# Substitutions in a minibinder against the anti-sigma F factor antagonist

The target is the anti-sigma F factor antagonist from Eubacteriales, a regulator of bacterial sporulation. The site is a largely helical surface with a hydrophobic middle, acidic loops at one edge and several arginines around the rim.

Target sequence: MLQSIRDGDRLIVRIDGELDHFCAQSVRRDLDALLLDRSIRTLILDFSSLTFMDSSGIGVVLGRYRLLRDRGGHVAIVGMNPHIARLFHMSGLDRIIRQLDKHQEAQA

Starting minibinder, 86 residues: SKKDMALIILPGPKGNPDLPFQVELLDFKTGELLEKGFDEIDKVIDYLKKVAEEKKSEDLKEQIKELEKRKDEITKPFYKYLAELN

Predicted structure:
């Protein structure tokens, strides 16, 4: 389930529950539909209600990173729990995706 | 050499234990994203070598050499993570 808030050229998307092999395709599709608006330059993925993610979720994040990078924008993530943060560290994604706290989310 | 490829190797998805290695490879010049699962780390290396030749990427060749040196260091945590996951 995606909930989104638009603020200027920023789109904040909260993903609830799990982001795994079973739902990754629908999440990709829903995000791509939101990002058809090319005036969006910043995608903030709010993982604060995300309880689980596997490598399918990493693919979703990276695909959106590519999409935003191609239009001169960027992706940031807020609210990762320790297990999701471990997966990000194992993947090395933390070297290319910015991780924000609540204060940085408002300024991103 | 200049960085032209982002190579990400991660444990495979939950519920698919036959493919413990997932590759995400982003070509910064073209925007192409290559995604593929593998059952062995040596097959990942063979695939990446093929891509590096196709794309004429010296950067990816350097990343492959580092992967080869560190493959046990990378693969052991993946199997532990997947055992806990599945």
């Amino acid at each position: 389930m995606l909930q989104s808030i638009r603020d200027g050229d920023r789109l904040i998307v909260r993903i609830d529950g799990e982001l795994d092999h079973f739902c990754a395709q629908s999440v990709r599709r829903d995000l791509d539909a939101l990002l058809l608006d090319r005036s969006i330059r910043t995608l903030i993925l709010d993982f604060s209600s995300l309880t689980f993610m596997d490598s399918s979720g990493i693919g979703v994040v990276l695909g959106r990173y590519r999409l935003l990078r191609d239009r001169g924008g960027h992706v940031a993530i807020v609210g990762m729990n320790p297990h999701i943060a471990r997966l990000f560290h194992m993947s090395g994604l933390d070297r290319i995706i910015r991780q924000l706290d609540k204060h940085q989310e408002a300024q991103a | 050499s200049k960085k032209d490829m982002a190579l990400i190797i991660l444990p495979g998805p939950k519920g698919n234990p036959d493919l413990p290695f997932q590759v995400e490879l982003l070509d910064f010049k073209t925007g192409e994203l290559l995604e593929k699962g593998f059952d062995e780390i040596d097959k990942v290396i063979d695939y990446l070598k093929k891509v590096a030749e196709e794309k004429k990427s010296e950067d990816l060749k350097e990343q492959i050499k580092e992967l080869e040196k560190r493959k046990d260091e990378i693969t052991k945590p993946f199997y532990k993570y997947l055992a806990e996951l599945n």

Every structure and outcome here comes from computational prediction, not from measurement. Each variant is made from and compared with the best design so far, the incumbent.

## L to F at position 85

Binder L85, in the second helix, rests against target F52. The predicted affinity with phenylalanine here trails that of the incumbent by a wide margin.

The variant cannot be placed reliably on the target, so there are no new contacts to read. The larger, rigid ring may not fit where leucine does.

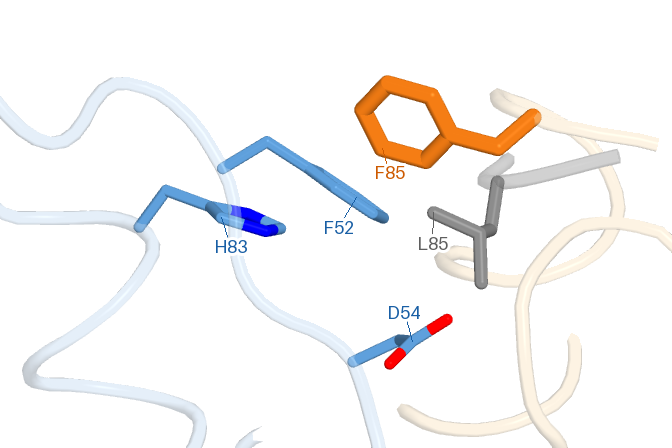
L to F at position 85, with the old side chain in gray, the new one in orange and target F52, D54 and H83 in blue. Dashes in these pictures mark polar contacts in a single prediction; the description keeps to bonds found in a majority of the models.

## K to R at position 14

Binder K14 sits in a loop, touching target F52 and making a backbone hydrogen bond to target D54. The arginine variant is predicted to be a far better binder, and it becomes the incumbent.

R14 keeps both contacts and adds salt bridges to target E18 and D20. Since the charge is unchanged, the likely reason is geometry: arginine reaches farther, and its broad guanidinium group can engage neighboring carboxylates together.

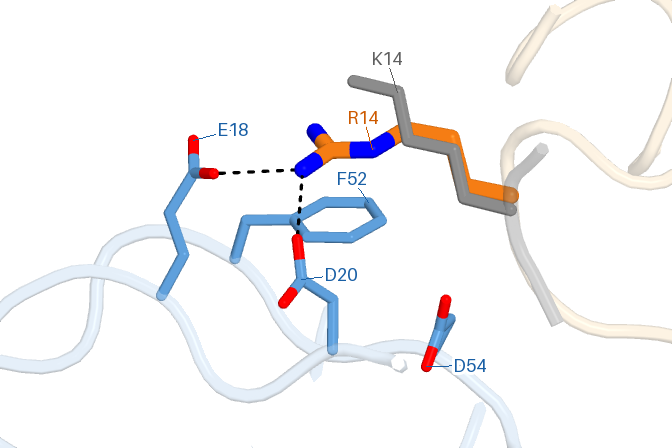
K to R at position 14, beside target E18, D20, F52 and D54.

## R to D at position 14 and Y to L at position 81

Binder R14 pairs with target E18 and D20, while Y81, in the binder's second helix, lies against target H83, R86, L87 and M90. The computed call on this pair: far worse.

No dependable complex emerges. Aspartate should be repelled by the acidic loops, and leucine offers less surface than tyrosine, but this variant cannot separate the two effects.

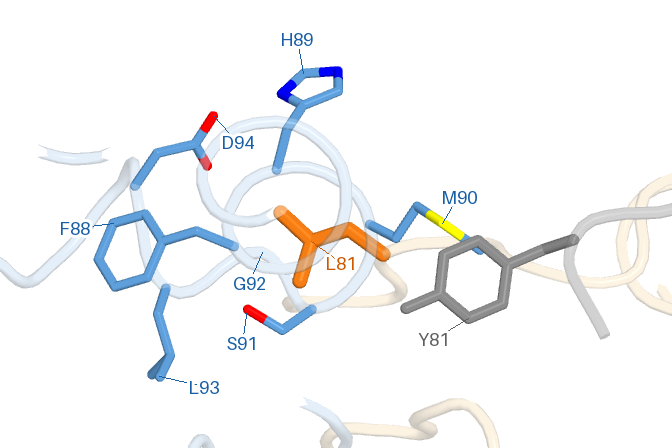
Y to L at position 81, overlaid on the earlier design's pose, with target F88 through D94.

## R to S at position 14

Besides its salt bridges, binder R14 contacts target F52 and D54. With serine as the only substitution, a great deal of predicted affinity is lost.

The binding mode becomes uncertain. Serine brings no negative charge, which suggests that losing arginine's reach and positive charge is costly even without repulsion.

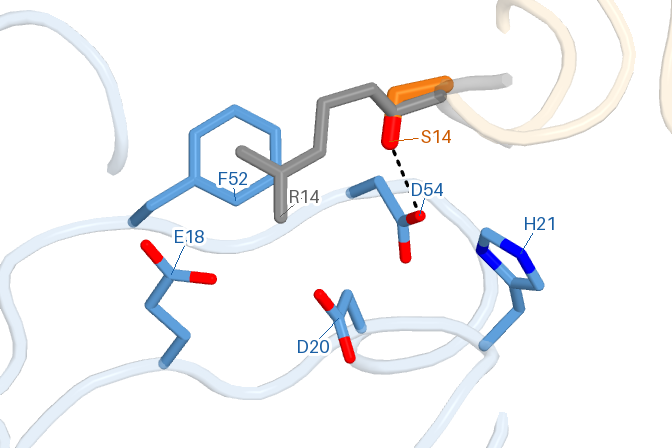
R to S at position 14, near target E18, D20, H21, F52 and D54.

## L to D at position 26

Binder L26, on the second strand, leans against target Y65 and R66. The modeled complex suggests that aspartate loosens binding greatly.

D26 still touches target R66 and forms salt bridges with it and R69, but loses Y65. Binder L33 also parts from target L62. The exposed ion pairs apparently do not repay the lost hydrophobic contact and the cost of stripping water from a carboxylate.

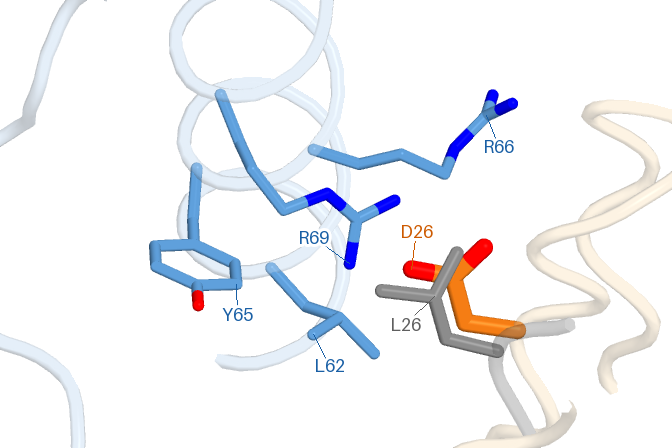
L to D at position 26, with target L62, Y65, R66 and R69.

## L to V at position 10 and E to P at position 35

Binder L10, on the first strand, contacts target S55, I58 and S91. Binder E35, on the third, forms a salt bridge with target R28. Introducing both substitutions is expected to lower binding.

V10 keeps the same partners, while P35 has no lasting target contact. Binder E24 gains target L62 as binder I8 loses it. Proline lacks a backbone NH and could disturb the strand, though neither substitution can be blamed alone.

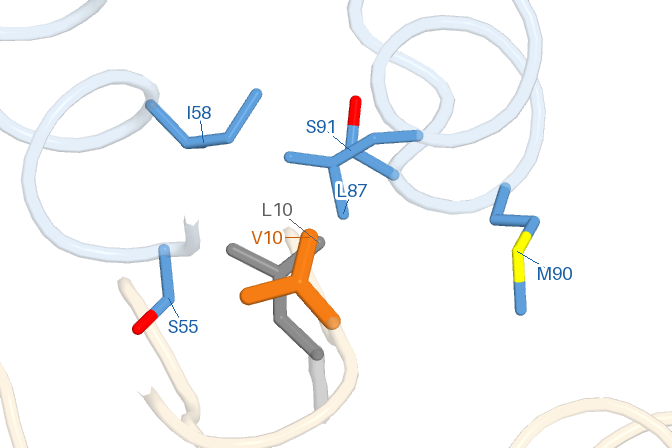
L to V at position 10, among target S55, I58, L87, M90 and S91.

## R to D at position 14

Here aspartate replaces binder R14, the partner of target E18 and D20, with binder Y81 left in place. The predicted affinity falls far short of the incumbent's.

Again the model finds no trustworthy arrangement. This substitution is therefore enough for a large loss, plausibly because it trades salt bridges for repulsion. The effect of leucine at position 81 remains unknown.

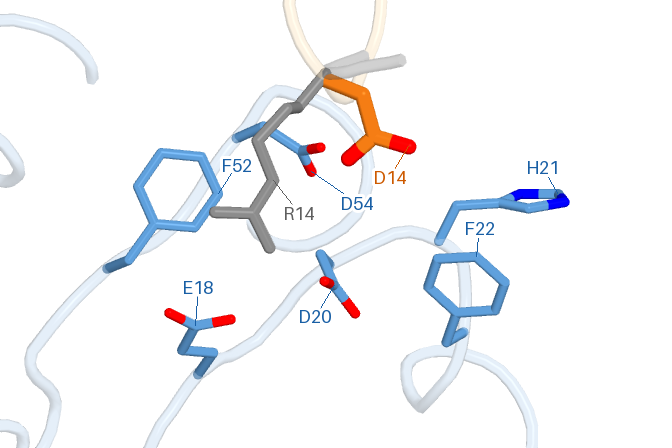
R to D at position 14, overlaid on the earlier design's pose, with target E18, D20, H21, F22, F52 and D54.

## P to Y at position 11 and F to W at position 28

Binder P11, on the first strand, touches target M90 and makes a backbone hydrogen bond to target S55. Binder F28, in a loop, lies against target R69. This variant is predicted to be a far worse binder than the incumbent.

Its placement is too doubtful to yield contacts. Both substitutions add bulk, and one removes proline's backbone restraint, so either could be responsible.

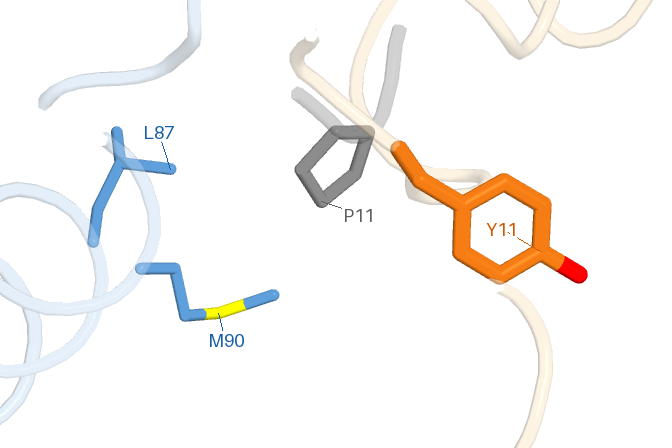
P to Y at position 11, overlaid on the earlier design's pose, with target L87 and M90.

## L to Q at position 26

Glutamine puts a neutral, polar side chain where binder L26 meets target Y65 and R66. The predicted verdict: far worse.

Q26 touches target L62 and R66 but not Y65. Binder I8, L10 and E24 gain contacts, while binder G31 loses its backbone hydrogen bond to target R66, and binder L33 and Y81 lose target L62 and L87, respectively. Both polar replacements give up Y65, suggesting that this position needs a hydrophobic side chain.

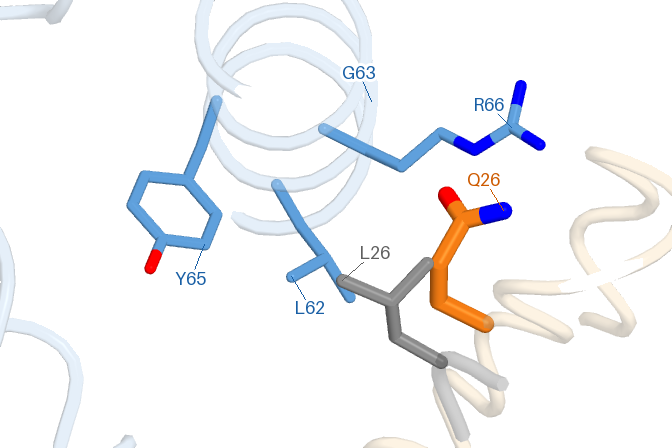
L to Q at position 26, with target L62, G63, Y65 and R66.

## E to F at position 24

Binder E24, on the second strand, only grazes target S55, G59 and L62. As a result of the substitution, predicted affinity is gained, and this variant becomes the incumbent.

F24 settles against target I58, G59 and L62. Glycine leaves room on the helix surface, and the ring probably fills it better than a carboxylate that prefers water. Elsewhere, binder L10 gains target M90 and binder R14 gains a backbone hydrogen bond to target H21, while binder Y81 loses target L87 and M90.

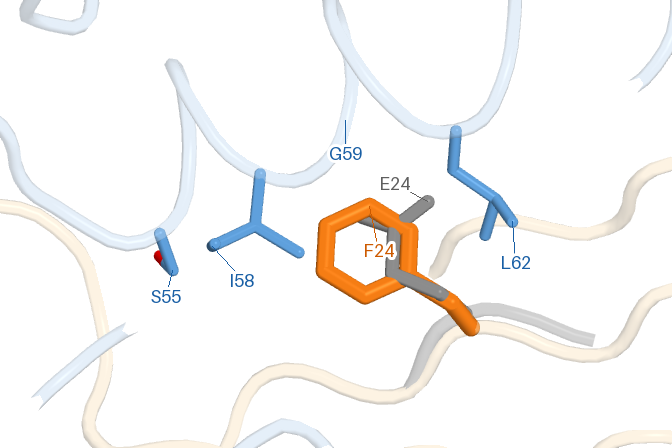
E to F at position 24, facing target S55, I58, G59 and L62.

## P to I at position 11 and L to K at position 33

Binder P11 contacts target S55 and M90, and binder L33, on the third strand, touches target L62. Modeling suggests that these substitutions loosen binding severely.

No reliable docking results. Lysine would bring charge to a hydrophobic contact, and isoleucine might alter the backbone leading into the loop that carries binder R14. Their separate effects are unresolved.

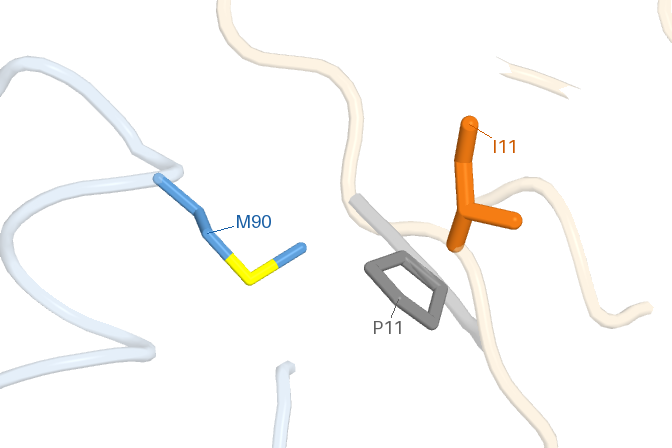
P to I at position 11, overlaid on the earlier design's pose, with target M90.

## L to D at position 85

Binder L85 still lies against target F52. Introducing aspartate is predicted to lower binding.

D85 only brushes target F52 and H83, and a short, charged side chain is a poor partner for an aromatic face. Taken with the phenylalanine result, this suggests that both leucine's hydrophobicity and its shape matter.

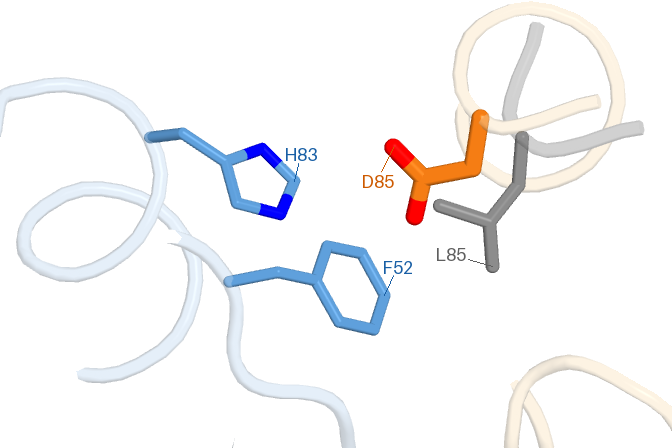
L to D at position 85, beside target F52 and H83.

## L to A at position 10 and E to D at position 35

Binder L10 now touches target S55, I58, L87, M90 and S91, and binder E35 pairs with target R28. The predicted affinity conferred by the two substitutions exceeds the incumbent's, so both are carried forward.

A10 makes only glancing contact, and D35 holds no steady partner. The backbone hydrogen bonds from binder P11 to target S55 and binder R14 to target H21 also disappear. However, binder I8, P11 and Y81 gain target I96, L87 and M90, respectively. A smaller residue at position 10 may let its neighbors seat better, although this pair alone cannot show that.

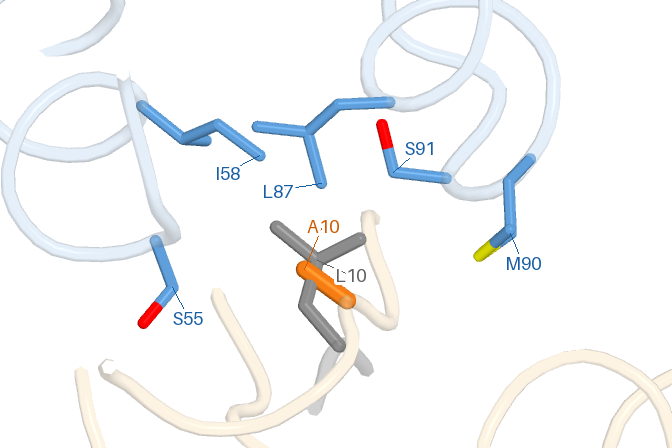
L to A at position 10, among target S55, I58, L87, M90 and S91.

## A to L at position 10

Binder A10 skims target S55, I58 and S91, and this variant restores leucine while keeping binder D35. It is predicted to be a worse binder than the incumbent.

L10 contacts target S55, I58, M90 and S91, and binder P11 recovers its hydrogen bond, but the contacts just gained by binder I8, P11 and Y81 vanish. This isolates alanine as beneficial. Leucine likely acts as a wedge, making its own contacts at its neighbors' expense.

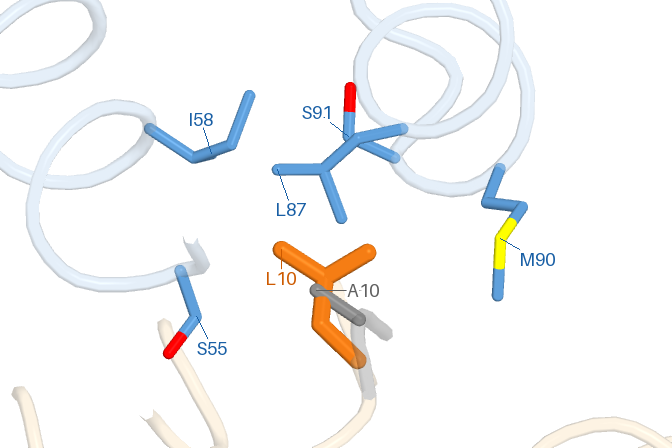
A to L at position 10, with target S55, I58, L87, M90 and S91.

## R to E at position 14

Binder R14 still bridges target E18 and D20 and contacts target F52 and D54. For glutamate, the computed call: worse.

E14 keeps the F52 contact and the backbone hydrogen bond, but its carboxylate sits close to target D20 and D54. Lost salt bridges and added repulsion probably explain the decline.

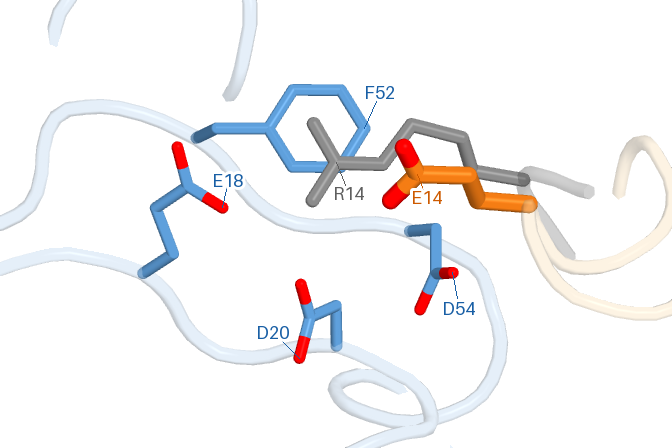
R to E at position 14, near target E18, D20, F52 and D54.

## F to W at position 24

Binder F24 covers target S55, I58, G59 and L62. With tryptophan, predicted affinity is neither appreciably gained nor lost, and the incumbent stays.

W24 covers the same residues. Binder P11 regains its hydrogen bond to target S55, while binder I8 and Q22 lose target I96 and S55, respectively. The patch seems to accept a larger ring without rewarding it.

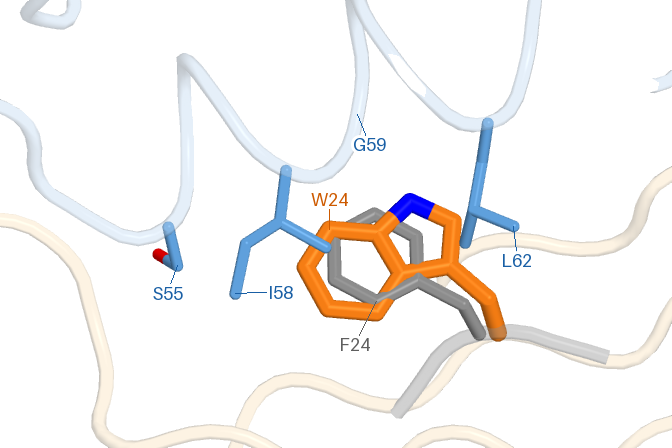
F to W at position 24, facing target S55, I58, G59 and L62.

## F to Y at position 28 and P to E at position 77

Binder F28 rests on target R69, while binder P77, in the second helix, scarcely reaches target M90. The modeled complex suggests that the pair leaves binding about the same, so neither is kept.

Y28 retains target R69, adds a backbone hydrogen bond to it and touches target Y65. E77 only skirts target R86 and M90. The added contacts bring no evident benefit, perhaps because they lie at the rim or because the substitutions offset each other.

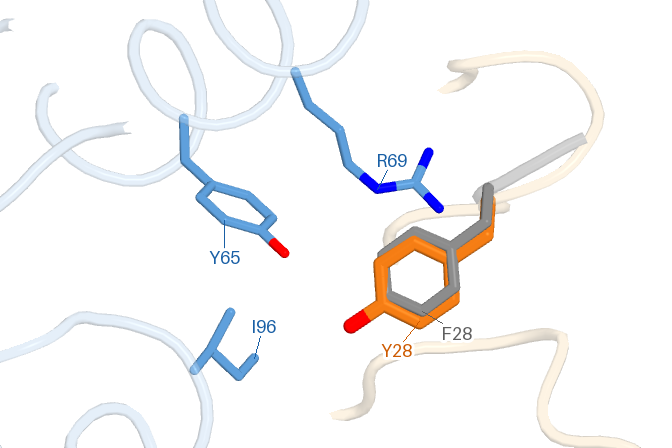
F to Y at position 28, with target Y65, R69 and I96.

## R to D at position 14, alongside binder A10, F24 and D35

Aspartate again replaces the arginine that pairs with target E18 and D20, now in the updated incumbent. Introducing it is expected to lower binding.

D14 touches target H21 and keeps the backbone hydrogen bond to target D54, whose like charge lies close by. Binder L85 loses target F52. The loss is milder than before and the complex stays defined, possibly because the rest of the interface now fits better.

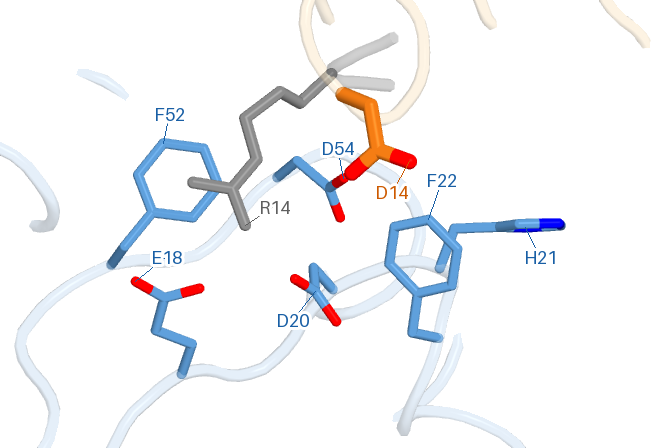
R to D at position 14, near target E18, D20, H21, F22, F52 and D54.

## The overall best design

The top-ranked design carries L to A at position 10, K to R at position 14, E to F at position 24 and E to D at position 35. Its interface is modeled with confidence, and it is predicted to bind far better than the start.

Final sequence: SKKDMALIIAPGPRGNPDLPFQVFLLDFKTGELLDKGFDEIDKVIDYLKKVAEEKKSEDLKEQIKELEKRKDEITKPFYKYLAELN

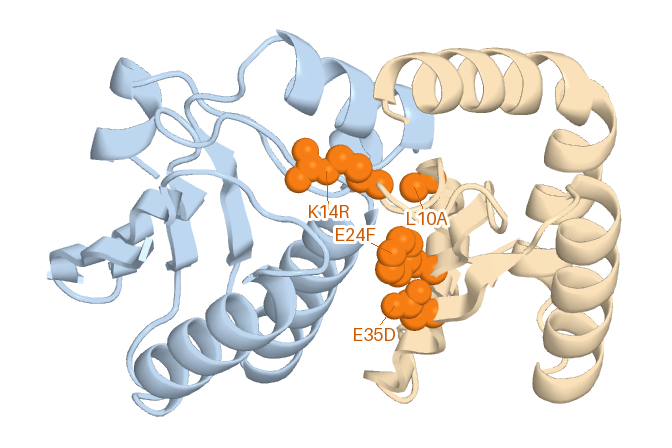
The whole final complex, with the target in pale blue, the binder in pale orange and the side chains that differ from the start as orange spheres.

## What this target wants from a binder

The predictions most clearly favor arginine at binder position 14, reaching target E18 and D20. Lysine, serine and both acids fare worse. They also favor an aromatic ring at position 24, either phenylalanine or tryptophan, over target I58, G59 and L62. Leucine is preferred at position 26, against target Y65 and R66, and at position 85, against target F52. At position 10, alanine outranks leucine, apparently by letting binder I8, P11 and Y81 reach the target's hydrophobic surface.

The models argue against polar side chains at position 26, even when salt bridges form, and against phenylalanine or aspartate at position 85. Keeping binder P11 and L33 and avoiding proline at position 35 looks prudent, though that evidence comes only from paired substitutions. The salt bridge to target R28 appears dispensable.